# Minibinder design against a Paenibacillus response regulatory domain

The target is a response regulatory domain-containing protein from Paenibacillus, and the sequence used may be just one domain of it. The binder is a 64-residue helical miniprotein.

Target sequence: MKAILIDDELLALSYLEFQLLKMDHSILEIISKLTNPYDAIELVKHTKVDIAFIDIELPEINGIELAERLLEYNPDLKVVFITANQEYAVESFDLNAIDYIVKPIRFERLSKTMHRISEVIPSM

Starting binder: SISEEERAKAEAFAAENPKLANAMRKYYVSVGLGPEGKTPEELKEIKENFAEGLLFMEAKLKAQ

Predicted structure:
Amino acid sequence: MKAILIDDELLALSYLEFQLLKMDHSILEIISKLTNPYDAIELVKHTKVDIAFIDIELPEINGIELAERLLEYNPDLKVVFITANQEYAVESFDLNAIDYIVKPIRFERLSKTMHRISEVIPSM
Amino acid sequence: SISEEERAKAEAFAAENPKLANAMRKYYVSVGLGPEGKTPEELKEIKENFAEGLLFMEAKLKAQ
Repeated sequence: MKAILIDDELLALSYLEFQLLKMDHSILEIISKLTNPYDAIELVKHTKVDIAFIDIELPEINGIELAERLLEYNPDLKVVFITANQEYAVESFDLNAIDYIVKPIRFERLSKTMHRISEVIPSM
Repeated sequence: SISEEERAKAEAFAAENPKLANAMRKYYVSVGLGPEGKTPEELKEIKENFAEGLLFMEAKLKAQ
């Protein structure tokens, strides 16, 4: 499953990658870590991406709007939101996001997310 | 959990890269992994997670 990570903070991207690889590195292939949401839109236009981990609090465009734009190019894209607050939980539900994670990203919480991801992957 | 050897390696990396280690510490605090309001067990887990994060960063830098 090809994954992209989107957060405007480089340390947030590194921390998320660290947590994901610590858990189960056989399910996800992290193909890009992006600080610019418009680079994510361009990538999805030209590359098959199976899942996006999106920080909602991005400069210029929030992650909910980013997800909406990515889904226009790839309606099968799976979305996981990560954010510092819970104000956007209803909007994430309306987009059928796999999960909505409030920071800090704890190993046990992320393990539940990975289990949900494994349930939506077409086997073989 | 990390071994004593791994912890020593993480500490050495932080000492060699103090600006990066400090930035990583500030990020941990900003996302709720700081010391305030933590039990001793939670503090131990945070310290181990941070040490593992340092080792991850060291491995990433060596790969390039």

The site is mostly helical, comprising target L11, A12, S14, Y15, E17, F18, L21 and K22, along with K33 in a strand and E9 and P104 in loops.

All structures here are models, so every effect on binding is a prediction and not a measurement. Each variant is made from, and compared with, the best design so far, called the template. Swaps are always in the binder, and target residues are labelled as such.

## 1. Y28→F

This swap removes the hydroxyl from a helix 2 tyrosine. The starting binder has no reliable placement on the target, so Y28 has no known partners. It would seem that Y28→F leaves predicted affinity lower. The variant cannot be placed either, and contacts offer no explanation.

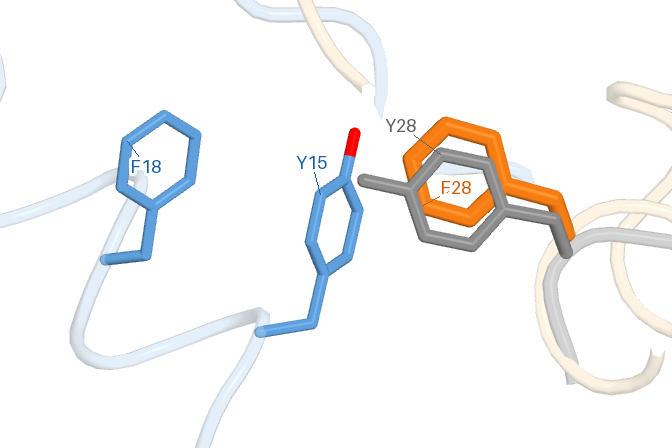
Y28→F with target Y15 and F18; in close-ups the old side chain is gray, the new one orange and the target's residues blue. Throughout, dashed lines are the polar contacts of just the one model drawn; the text follows the consensus of the predictions, so the two can differ.

## 2. A23→E + Y28→F

The same phenylalanine now comes with an acid in place of a small helix 2 alanine. Neither original residue has defined contacts. Set against the template, the variant is predicted to bind more weakly. Its position on the target remains uncertain.

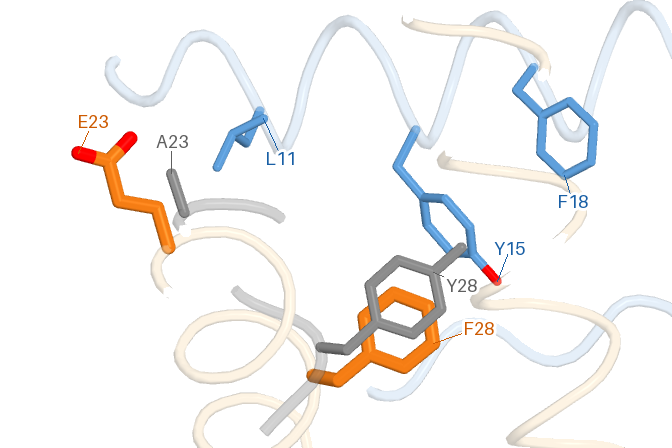
A23→E + Y28→F, with target L11, Y15 and F18.

## 3. K38→R + N49→F

A loop lysine becomes another base, and a polar helix 3 residue becomes aromatic, both without established partners. The binding outlook for this pair is likely neutral. The added ring brings no dependable docking, and the template stays.

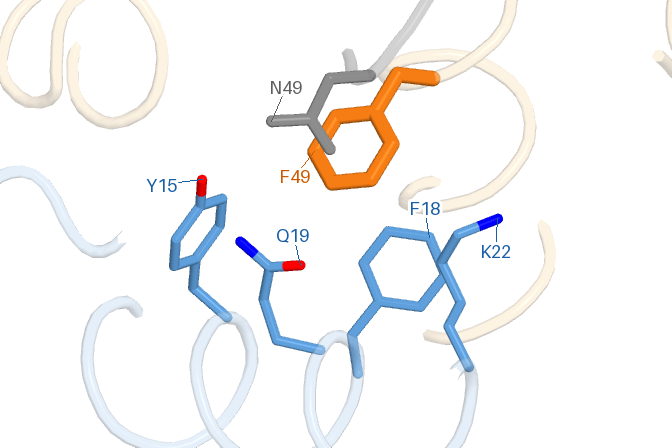
N49→F, with target Y15, F18, Q19 and K22.

## 4. E52→K + F56→E

In helix 3, one swap reverses a charge and the other trades a ring for an acid. What E52 and F56 touch is unresolved. All told, the variant is expected to bind more weakly. It has no trustworthy pose, and the two effects cannot be separated.

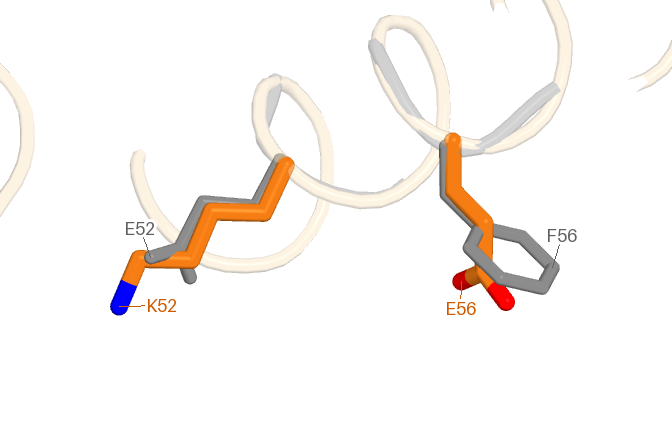
E52→K + F56→E, with the old binder laid onto the new pose and no target residue close enough to draw.

## 5. V31→F + K60→L

Helix 2 gains a ring and helix 3 loses a positive charge, at positions with no assigned contacts. The swaps appear to leave modelled affinity lower. Extra hydrophobic surface at these two positions is not enough to settle the binder on the target.

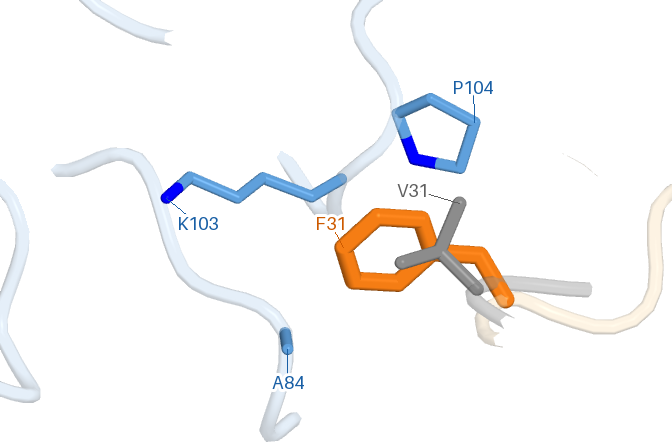
V31→F, with the old binder laid onto the new pose, and target A84, K103 and P104.

## 6. A23→E

Here the glutamate goes in alone, replacing an alanine with no known partner. So, variant versus template: the variant is predicted to bind more weakly. The acid is unfavorable in the starting sequence, though without a reliable complex the reason is unclear.

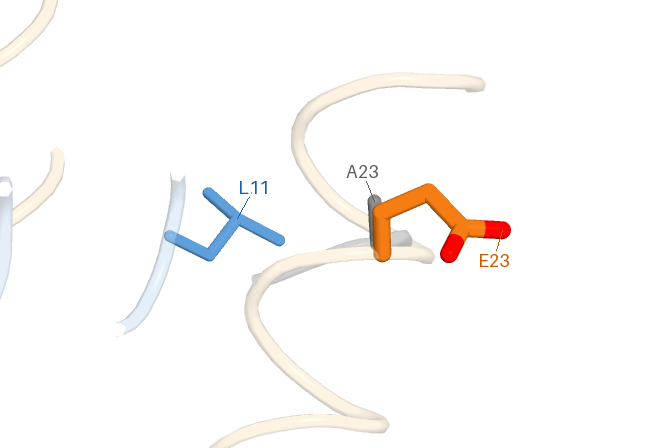
A23→E, with target L11.

## 7. A23→V + E52→L

Helices 2 and 3 each receive a branched hydrophobic side chain, again where contacts are undefined. The predicted effect on binding is likely negative. No clear interface emerges to show which swap is responsible.

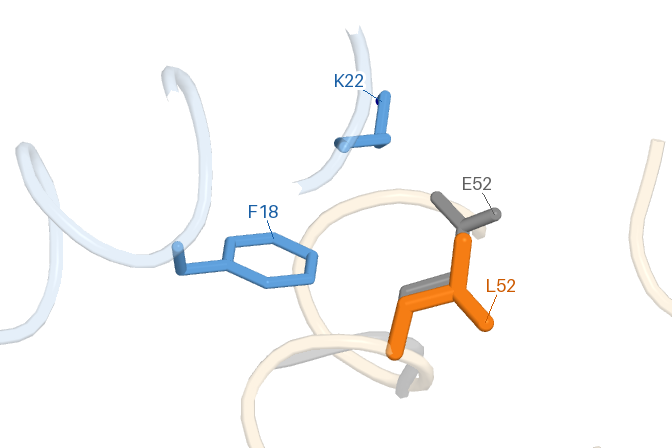
E52→L, with target F18 and K22.

## 8. Y27→V + N49→F

This pair takes a ring off helix 2 and puts one on helix 3. Neither old residue can be tied to the target. Overall, the variant is computed to bind more weakly, and it stays unplaced. N49→F is part of the neutral variant 3, which casts suspicion on Y27→V without isolating it.

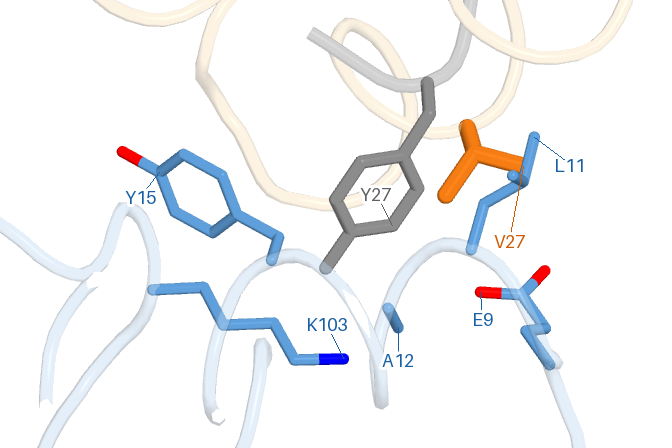
Y27→V, with target E9, L11, A12, Y15 and K103.

## 9. E52→A + G53→P

Two helix 3 neighbors with unknown partners become alanine and proline. It would seem that this leaves predicted affinity lower. Docking is still uncertain. Proline lacks the backbone NH that a helix uses for hydrogen bonding, so it may disturb helix 3.

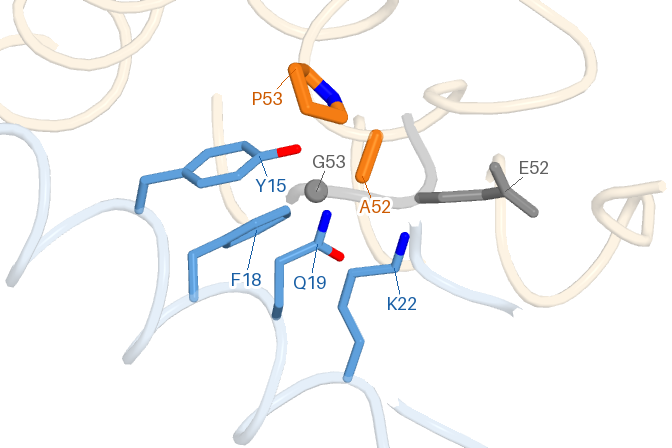
E52→A + G53→P, with the old binder laid onto the new pose, and target Y15, F18, Q19 and K22.

## 10. N49→D + F56→V

An amide becomes an acid and a ring shrinks to valine, both in helix 3 and both without defined contacts. Compared with the template, the variant binds more weakly in the prediction. The model is too unsure of the pose to suggest why.

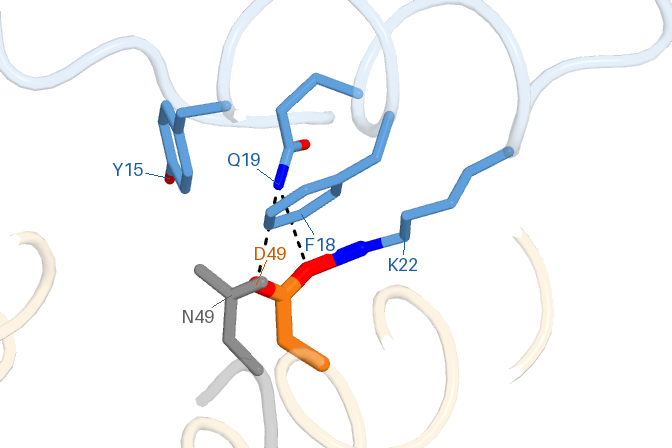
N49→D, with target Y15, F18, Q19 and K22.

## 11. M24→L + F56→R

A flexible helix 2 methionine becomes branched, and the helix 3 phenylalanine becomes a base. Neither has an identified partner. The binding outlook is likely negative, with no settled pose. Like variants 4 and 10, this one removes the ring at 56, but always alongside another swap.

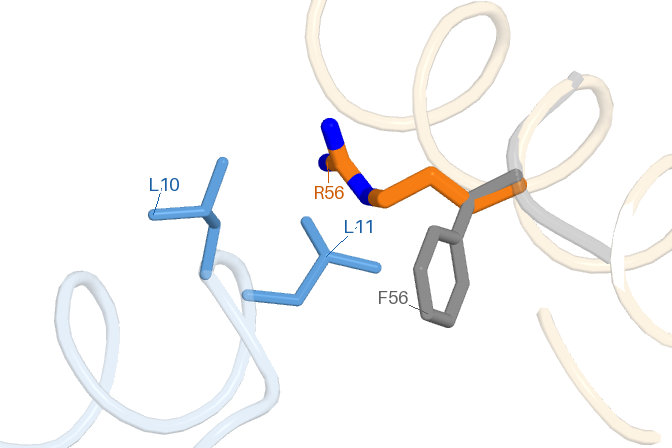
F56→R, with the old binder laid onto the new pose, and target L10 and L11.

## 12. V31→I + G53→W

Helix 2 gains one carbon, and a helix 3 glycine becomes the largest aromatic residue. The old residues have no defined contacts. All told, the variant is predicted to bind far more strongly, and it becomes the template.

The binder now docks convincingly. I31 rests against target Y15, while W53 hydrogen-bonds to target S14 and lies against S14, Y15 and F18. Tryptophan plausibly suits this patch because it offers a broad face to the aromatic rings and an NH to the serine. Replacing glycine may also steady the helix. Neither swap is tested alone, so the credit belongs to the pair.

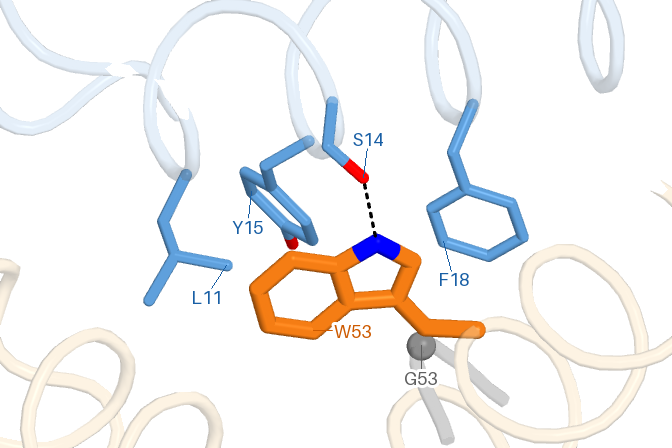
G53→W, with target L11, S14, Y15 and F18.

## 13. F56→W

F56, in helix 3, sits against target E17, F18 and L21. Enlarging it appears to leave predicted affinity higher, and the swap is carried forward.

W56 keeps the same three partners, and its larger ring may cover them more fully. Elsewhere, binder M24 gains contact with target L11 and Y15, and binder L33 with Y15. N49 loses its hydrogen bond to target Y15, and W53 no longer nestles against target S14 and Y15. The gain could therefore also reflect a shift across the interface.

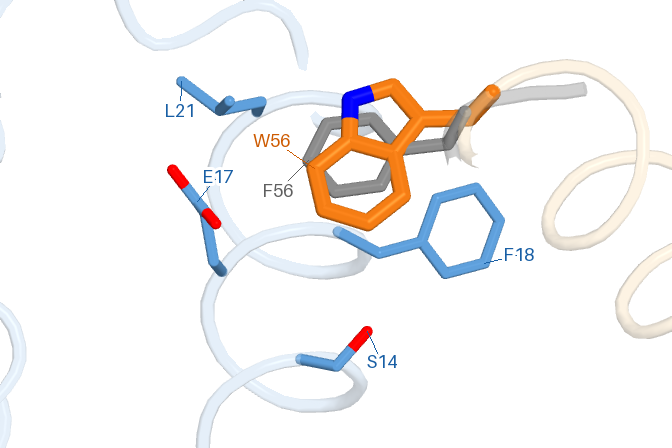
F56→W, with target S14, E17, F18 and L21.

## 14. M24→Q + E52→Q

M24 in helix 2 contacts target L11 and Y15. E52 in helix 3 lies along target F18 and forms a salt bridge with K22. So, the double glutamine variant versus the template: the variant is predicted to bind far more weakly.

The reliable pose is lost. Glutamine makes a hydrophobic contact polar at 24 and removes the charge that pairs with the lysine at 52. Either could account for the drop.

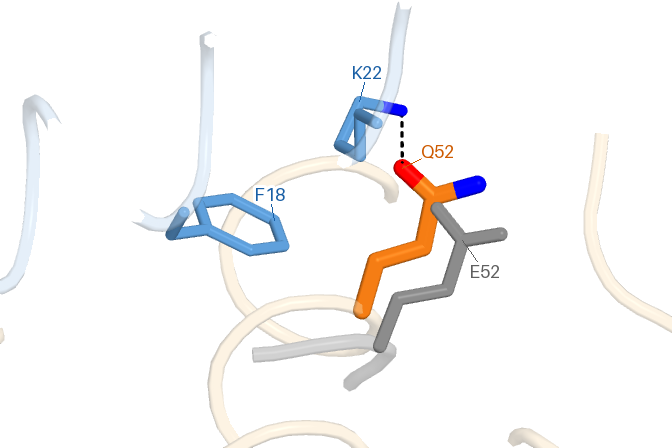
E52→Q, with target F18 and K22.

## 15. A23→E + W56→F

A23 in helix 2 only grazes target L11, while W56 covers target E17, F18 and L21. The predicted binding outlook is positive, and this variant becomes the template.

Both positions keep their partners. Binder N49 gains hydrogen bonds to target Y15 and K22, and W53 regains close contact with target S14, while M24 loses its hold on target L11 and Y15. The design differs from variant 12 only by A23→E and is predicted to outdo it, so the glutamate appears to help here, although it hurts in variant 6. Its effect seems to depend on the surrounding sequence, and its faint contact does not explain the gain.

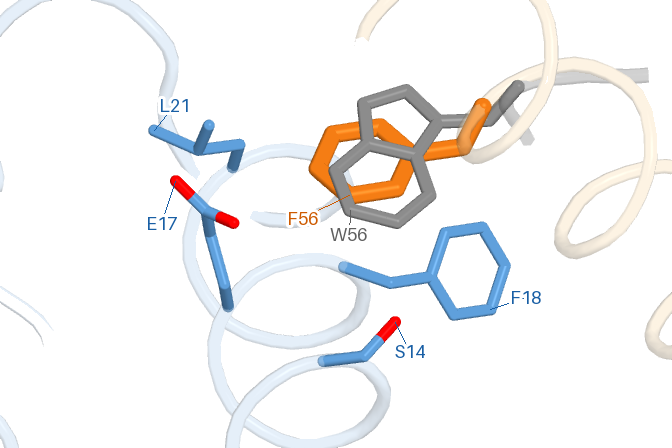
W56→F, with target S14, E17, F18 and L21.

## 16. M57→L

M57 in helix 3 brushes target L11 and S14. On balance, the leucine variant is expected to bind more weakly.

L57 reaches only target S14. Binder N49 loses contact with target F18, while L33 picks up target P104. The longer, more flexible methionine may fit this spot better, though its contacts are light.

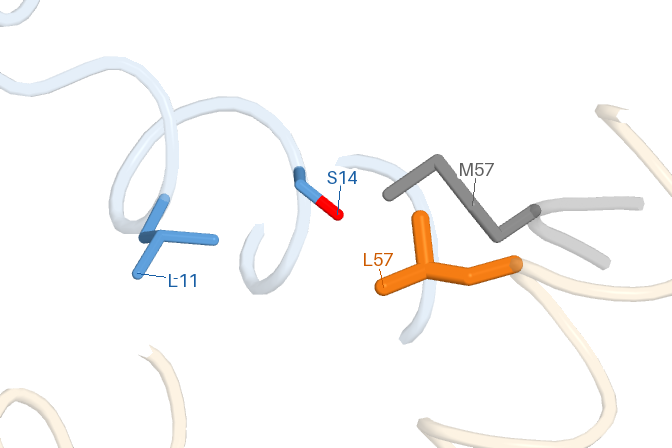
M57→L, with target L11 and S14.

## 17. T39→S + N49→D

T39 lies in a loop and has no lasting target contact. N49 hydrogen-bonds to target Y15 and K22 and leans on F18. It would seem that the swaps leave predicted affinity far lower.

S39 also stays clear of the target. D49 hydrogen-bonds to target Y15 and Q19, keeps F18 and forms a salt bridge with K22. Binder M24 gains target L11, and I31 and L33 gain target P104. These added contacts do not explain the loss. Stripping water from an acid beside aromatic rings may be costly, but the loop swap could also be responsible.

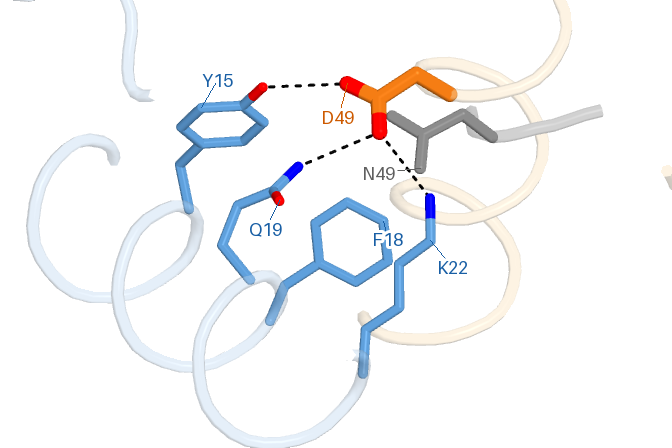
N49→D, with target Y15, F18, Q19 and K22.

## 18. E23→D + Y28→F

In helix 2, E23 skims target L11 and Y28 presses against target Y15. Set side by side, variant and template are predicted to bind about the same, and the template stays.

D23 and F28 keep those contacts. Binder M24 gains target L11, while N49 loses target F18 and its hydrogen bond to K22. The ring at 28 seems sufficient in this setting, although dropping the hydroxyl is unfavorable in variant 1 and the two swaps could offset each other.

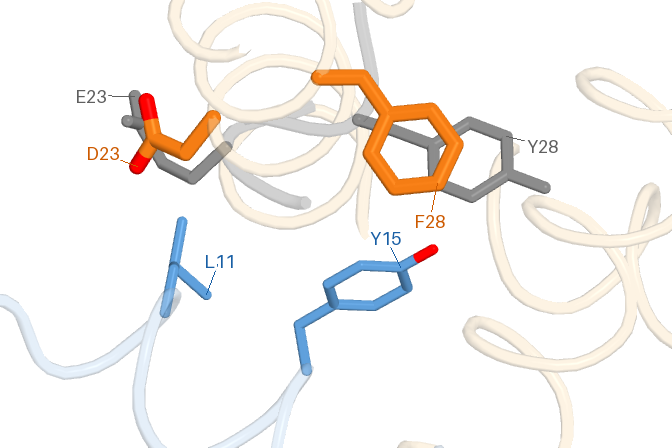
E23→D + Y28→F, with target L11 and Y15.

## 19. N22→D

Binder N22, in helix 2, makes no persistent contact with the target. The binding outlook for an acid here is likely negative. D22 finds no steady partner either, so contacts do not explain the result. A second negative charge next to binder E23 may unsettle the helix.

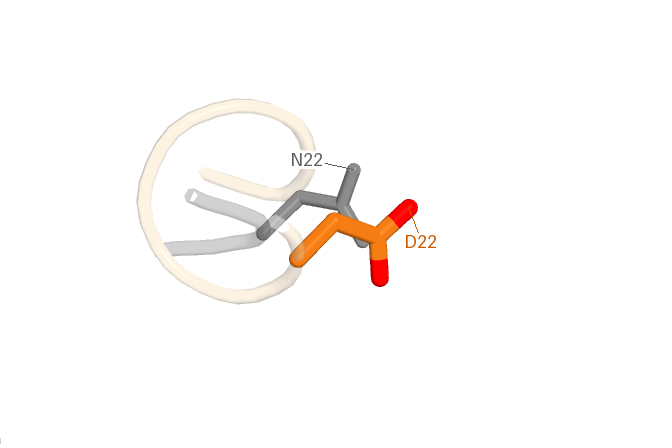
N22→D, with no target residue close enough to draw.

## What the target wants from a binder

The best design is variant 15, which carries A23→E + V31→I + G53→W. It has a confidently modelled interface and is predicted to bind far better than the start.

Final binder: SISEEERAKAEAFAAENPKLANEMRKYYVSIGLGPEGKTPEELKEIKENFAEWLLFMEAKLKAQ

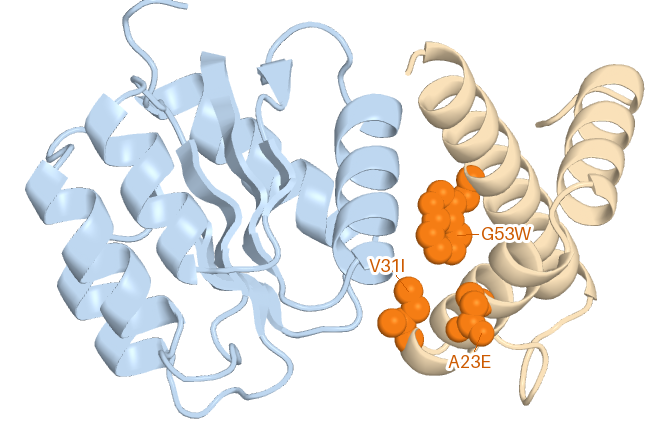
The whole final complex, with the target pale blue, the binder pale orange and the side chains that differ from the start as orange spheres.

The predictions favor aromatic and hydrophobic cover for target Y15 and F18. Binder Y27, Y28, I31 and L33 gather around Y15, with Y27 also reaching target L11 and A12. W53 spans both target rings and hydrogen-bonds to target S14, and its arrival with I31 is the decisive step. Position 56 suits an aromatic ring, either F or W, against target E17, F18 and L21.

Polar contacts border this patch. The favored arrangement has a neutral amide at 49 bonding to target Y15 and K22, an acid at 52 pairing with target K22, and a lysine at 60 pairing with target E17. Methionine is preferred to leucine at 57, and glutamate helps at 23 once I31 and W53 are present.

The predictions argue against an acid at 22 and, on evidence from paired swaps only, against glutamine at 24 and 52, aspartate at 49, proline at 53 and non-aromatic residues at 27 or 56. Added contacts alone, even a salt bridge, are no assurance of better predicted binding.